Antibody variants against the Janthinobacterium protein SUKH-1

The binder, an antibody Fv, covers a patch of helix and neighboring loops on SUKH-1, an SMI1/KNR4 family protein from Janthinobacterium. The surface mixes aromatic and aliphatic side chains with polar and charged ones. Every verdict on binding here comes from a prediction, and the structures too are computed, not measured.

Target sequence: MRLAPVIAAVAPYWRASPGATPASLAAIEQAMGLPLPPDLHDFLCWSDGGAGDVDGQSLSLWPARELVALNGAYQLQRYLGGQCLGIGSDGGPLCLLLDYRAGATPALAYVNFGDLDPAEVRVIAPAFGEGMALLAAGLRLD

Starting design: VH: QVQLVQSGAEVKKPGASVKVSCKASGYTITLFLTHWVRQAPGQGLEWMGYIFSYFGITKYNEKFRGKATMTSDTSASTAYMELSSLRSDDTAVYYCARNDEDNMVLLYWGQGTTVTVSS VL: DIVMTQSPSTLSASVGDRVTITCKASQDIKNFLAWYQQKPGKAPKLLISDASNLQSGVPSRFSGSGSGTEFTLTISSLQPDDFATYFCQQDKSMSLTFGQGTKLEIK

Numbering runs sequentially along each chain, not by an antibody scheme. Binder residues are marked heavy-chain or light-chain, and unmarked residues are the target's.

Step 1 combines heavy-chain D102S with light-chain D91P/S93Q. Heavy-chain Asp102 in CDR-H3 makes a backbone hydrogen bond to Arg78. In CDR-L3, light-chain Asp91 has a salt bridge to Arg78 and a backbone hydrogen bond to Tyr79, while light-chain Ser93 has no steady contact. The variant ranks lower than the start and is dropped. It cannot be placed reliably on the target, so the loss of negative charge near Arg78 is only a plausible cause.

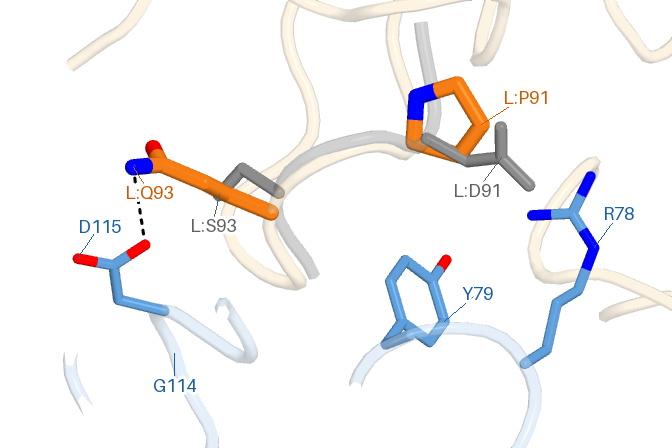
Light-chain D91P/S93Q near Arg78, Tyr79 and Gly114, with old side chains gray, new ones orange and target residues blue. The close-ups each come from a single predicted structure, whose polar contacts are dashed; only those that persist from model to model count as bonds in the text.

Step 2 tries heavy-chain F52N/E101T with light-chain K92R. Heavy-chain Phe52 in CDR-H2 rests against Leu70, Ala73 and Tyr74. Heavy-chain Glu101 grazes Gly72 and Gln75, and light-chain Lys92 grazes Tyr79 and Asp117. The calculation disfavors the set, and the start stays. The binding geometry is uncertain. Lost helix packing may contribute, but no replacement is isolated.

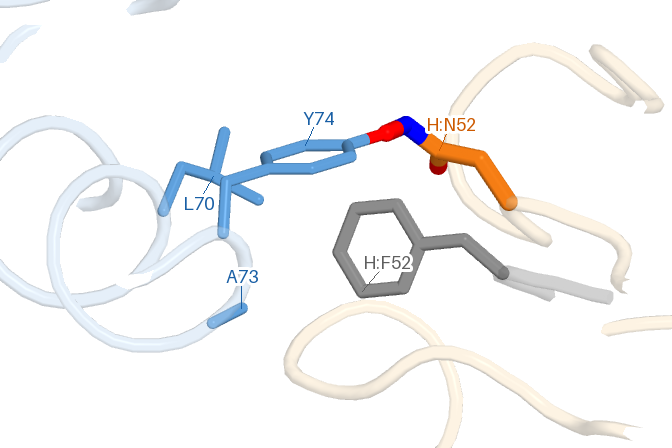
Heavy-chain F52N beside Leu70, Ala73 and Tyr74.

Step 3 is heavy-chain N103S alone. This CDR-H3 asparagine makes a backbone hydrogen bond to Gln75 and leans on Arg78. The variant underperforms the start in silico and is set aside. No dependable pose emerges, though a shorter side chain might give up Arg78 packing that matters in this background.

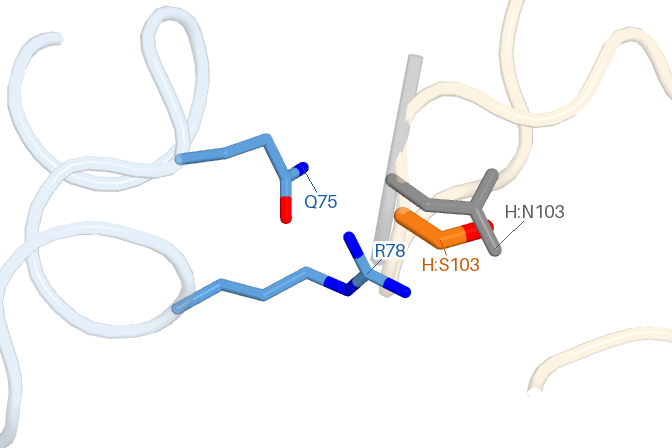
Heavy-chain N103S with Gln75 and Arg78.

Step 4, heavy-chain F55D, replaces a CDR-H2 phenylalanine lying against Trp62. The modelled interaction gets much stronger, making this the best design so far. The aspartate hydrogen-bonds to Tyr74, which suggests that a small acceptor suits this spot better than a bulky ring.

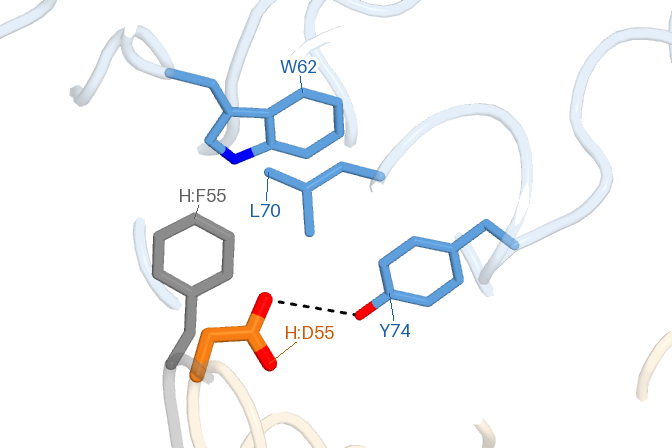
Heavy-chain F55D among Trp62, Leu70 and Tyr74.

Step 5 adds heavy-chain I29F/N103S/V105A. Heavy-chain Asn103 contacts Gln75 and Arg78, while the other old residues have no steady target partner. The combination ranks higher, and all three replacements are carried forward. The serine keeps the backbone bond to Gln75 without packing against Arg78, and the phenylalanine and alanine make no lasting contact. These contacts do not explain the gain. Since N103S alone ranks lower in step 3, its companions or the changed background probably matter.

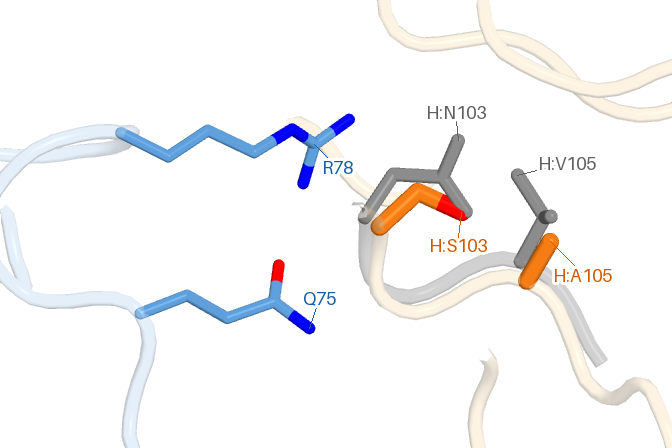
Heavy-chain N103S/V105A, shown with Gln75 and Arg78.

Step 6 pairs heavy-chain F52Y with light-chain S95T. The phenylalanine covers Leu70, Ala73 and Tyr74, and the serine brushes Gly114. The ranking is essentially unchanged, and the pair is not kept. Tyrosine preserves the helix packing, as expected of a similar ring. The threonine has no steady contact and heavy-chain Ile57 leaves Gly92, apparently at little net cost.

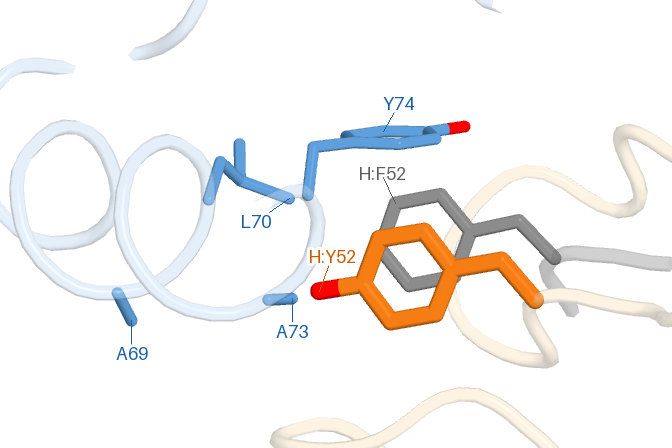
Heavy-chain F52Y beside Ala69, Leu70, Ala73 and Tyr74.

Step 7 makes heavy-chain Y50A/D55S/S103R. The old tyrosine lightly touches Tyr74, Phe113 and Gly114, the aspartate bonds to Tyr74, and the serine has its backbone bond to Gln75. This set is strongly disfavored by the calculation and discarded. Both bonds survive, but the alanine has no steady contact and the new arginine sits close to Arg78. Heavy-chain Asp100 loses its backbone bond to Gln75, and heavy-chain Met104 comes off Tyr74 and Tyr79. Charge repulsion and the space left by the ring could both unsettle CDR-H3.

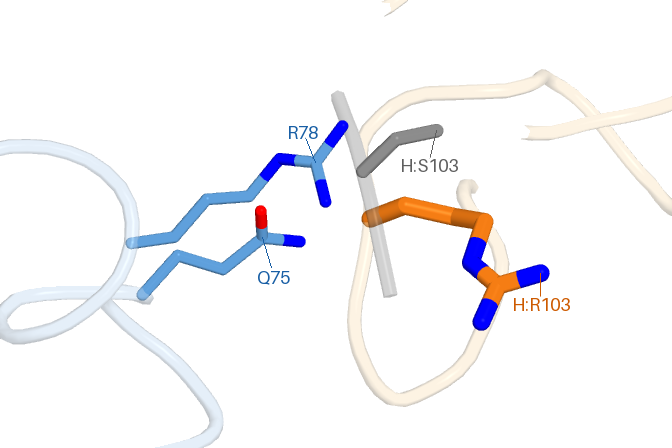
Heavy-chain S103R with Gln75 and Arg78.

Step 8 tests light-chain K92R/M94L in CDR-L3. The lysine skims Tyr79 and Asp117, while the methionine nestles against Tyr79, Gly114 and Leu116. The variant ranks about level with the best design so far, which stays. Arginine gains a salt bridge to Asp117 and a hydrogen bond to the Leu116 backbone, and leucine packs against Tyr74, Tyr79 and Leu116. The added polar contacts may only repay the cost of displacing water.

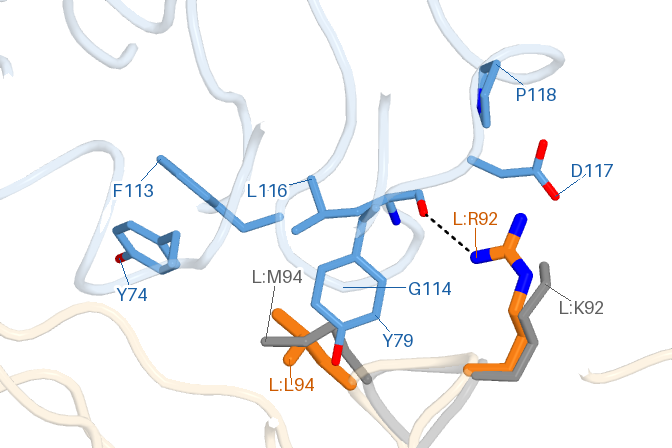
Light-chain K92R/M94L near Tyr74, Tyr79, Leu116 and Asp117.

Step 9 joins heavy-chain F52V/I57F to light-chain D91E. Heavy-chain Phe52 lies on the helix, heavy-chain Ile57 contacts Gly91, Gly92 and Phe113, and light-chain Asp91 holds Arg78 and Tyr79. The modelled interaction gets much weaker, so nothing is retained. Glutamate keeps the aspartate's contacts, but valine reaches only Tyr74 and the new phenylalanine shifts to Gly92 and Pro93. Heavy-chain Lys59 and light-chain Met94 both lose Gly114. A poorer fit across helix and loops seems likely.

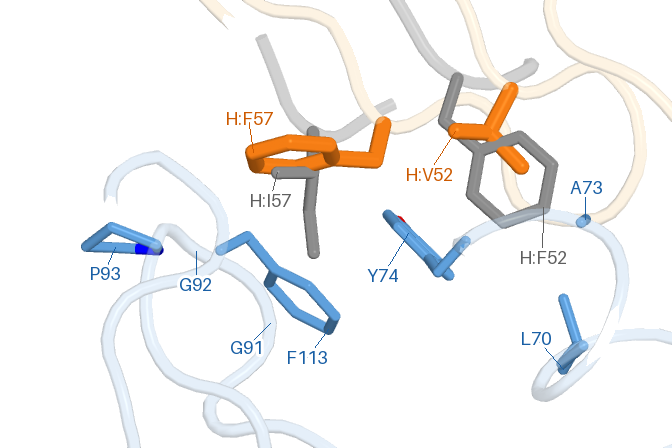
Heavy-chain F52V/I57F with Leu70, Tyr74, Gly92, Pro93 and Phe113.

Step 10, heavy-chain D55K, reverses the charge of the residue bonded to Tyr74. It underperforms in silico and is not adopted. Lysine finds no steady partner, and packing against Gly92 and Gly114 is lost elsewhere. Light-chain Ser93 gains a bond to the Gly114 backbone and light-chain Met94 reaches Tyr74, evidently without compensating. The lysine side chain cannot accept a hydrogen bond, which may explain the drop.

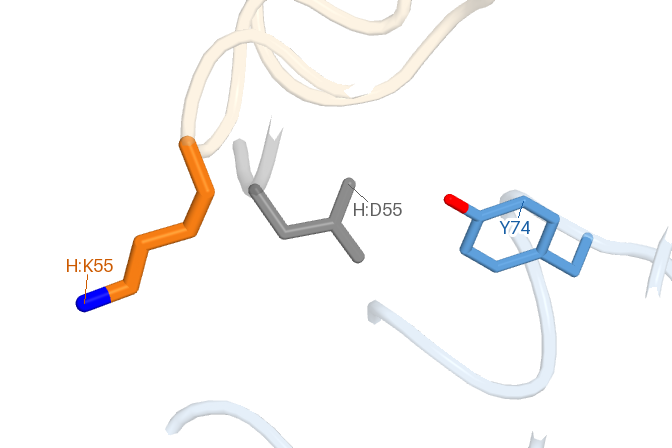
Heavy-chain D55K beside Tyr74.

Step 11 brings heavy-chain N99D/E101P together with light-chain K92R. Both heavy-chain residues just reach Gln75, and the lysine grazes Tyr79 and Asp117. The result ranks lower and is left behind. All three new residues make only glancing contact, and the arginine lacks its salt bridge from step 8. Heavy-chain Met104 loses Tyr74 and light-chain Met94 loses Gly114, perhaps because CDR-H3 changes shape.

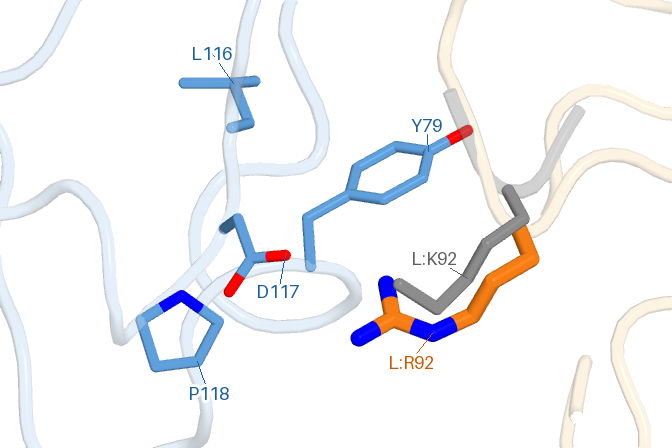
Light-chain K92R near Tyr79, Leu116, Asp117 and Pro118.

Step 12 applies heavy-chain I57T and light-chain D50R/M94N. The isoleucine sits against Gly91, Gly92 and Phe113, the CDR-L2 aspartate forms a salt bridge with Arg78, and the methionine contacts Tyr79, Gly114 and Leu116. The calculation heavily disfavors the variant, leaving the best design so far in place. No trustworthy pose is available. A positive charge facing Arg78 and polar groups at hydrophobic contacts are both reasonable suspects.

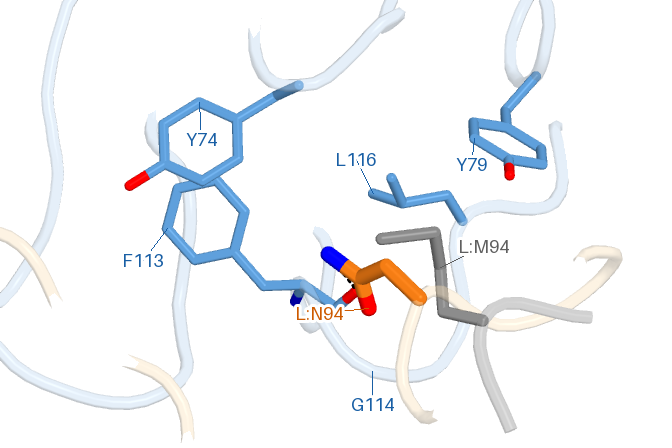
Light-chain M94N among Tyr74, Tyr79, Phe113, Gly114 and Leu116.

Step 13 combines heavy-chain E101T with light-chain F32N/D91N. The glutamate brushes Gln75, the CDR-L1 phenylalanine lies against Arg78 and Tyr79, and the aspartate bonds to that same pair. The variant ranks far lower and is dropped. Threonine still brushes Gln75. Light-chain Asn32 trades ring packing for a hydrogen bond to Arg78, light-chain Asn91 keeps only the backbone bond to Tyr79, and light-chain Met94 loses Gly114. Neutral amides appear to be poor substitutes for a ring and a charge around Arg78.

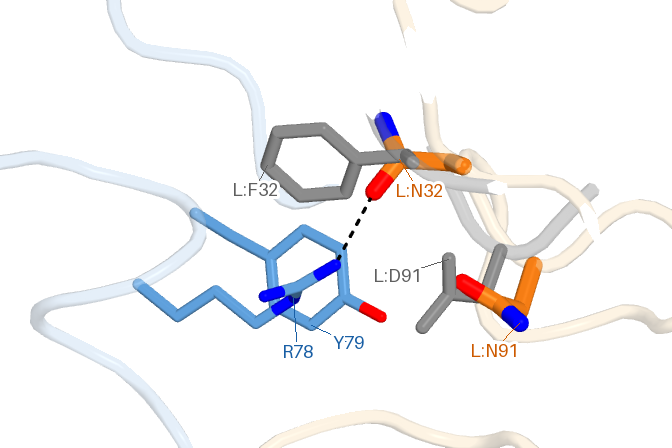
Light-chain F32N/D91N with Arg78 and Tyr79.

Step 14 makes heavy-chain L33Y/F52E. The CDR-H1 leucine scarcely reaches Ala73 and Tyr74, while the phenylalanine covers both and Leu70. The pair outperforms the best design so far in silico and is kept. Both new residues pack against Tyr74, and the glutamate also hydrogen-bonds to it. Heavy-chain Asp55 switches its bond from Tyr74 to Ser89, heavy-chain Leu31 gains Ala73, and heavy-chain Tyr54 gains Trp62, although heavy-chain Met104 leaves Tyr74. The new ring may make up for the one removed, allowing a polar neighbor, but neither replacement is tested alone.

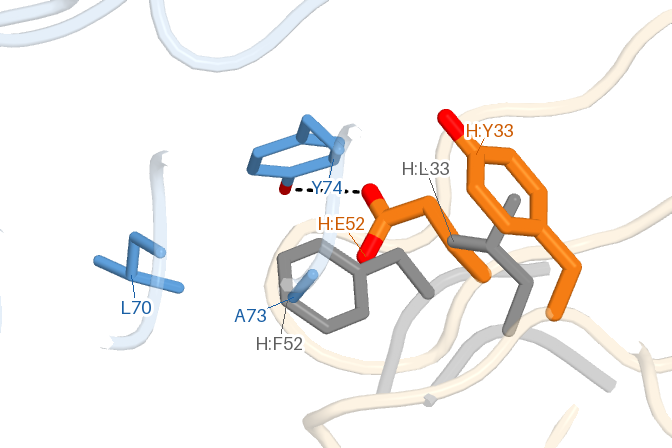
Heavy-chain L33Y/F52E beside Leu70, Ala73 and Tyr74.

The best design overall carries heavy-chain I29F/L33Y/F52E/F55D/N103S/V105A with an unchanged light chain. It ranks far higher than the start, and its interface is predicted with confidence.

Final design: VH: QVQLVQSGAEVKKPGASVKVSCKASGYTFTLFYTHWVRQAPGQGLEWMGYIESYDGITKYNEKFRGKATMTSDTSASTAYMELSSLRSDDTAVYYCARNDEDSMALLYWGQGTTVTVSS VL: DIVMTQSPSTLSASVGDRVTITCKASQDIKNFLAWYQQKPGKAPKLLISDASNLQSGVPSRFSGSGSGTEFTLTISSLQPDDFATYFCQQDKSMSLTFGQGTKLEIK

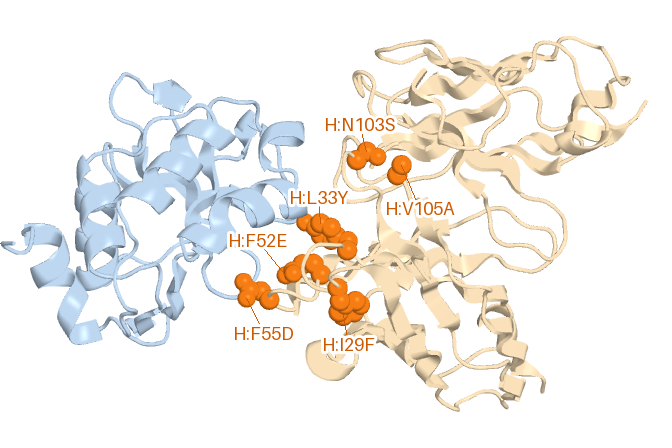
The whole final complex, with the target pale blue, the binder pale orange and side chains that differ from the start as orange spheres.

The predictions favor a binder that surrounds Arg78 and Tyr79 with acidic and hydrophobic side chains. Light-chain Asp50 and Asp91 supply the salt bridges, while light-chain Phe32 and heavy-chain Met104 supply packing. CDR-H3 adds backbone hydrogen bonds to Gln75 and Arg78 from heavy-chain positions 100, 102 and 103, so its shape probably matters.

Around Tyr74, they favor an aromatic residue at heavy-chain 33 together with glutamate at heavy-chain 52, and aspartate at heavy-chain 55, the only gain traced to a single replacement. Heavy-chain Tyr54 covers Trp62 and Leu70 and bonds to Glu66. Against the target's loops, they favor aliphatic side chains at heavy-chain 57 and light-chain 94, where leucine appears tolerated in place of methionine, with heavy-chain Lys59 bonding to the Gly114 backbone.

The predictions argue against positive charge near Arg78 or at heavy-chain 55, removal of the acids and ring around Arg78, prolines at the tested CDR3 positions, and a small residue at heavy-chain 52 without compensating packing. Most of these warnings come from combined replacements, so they apply more firmly to the combinations than to any one residue.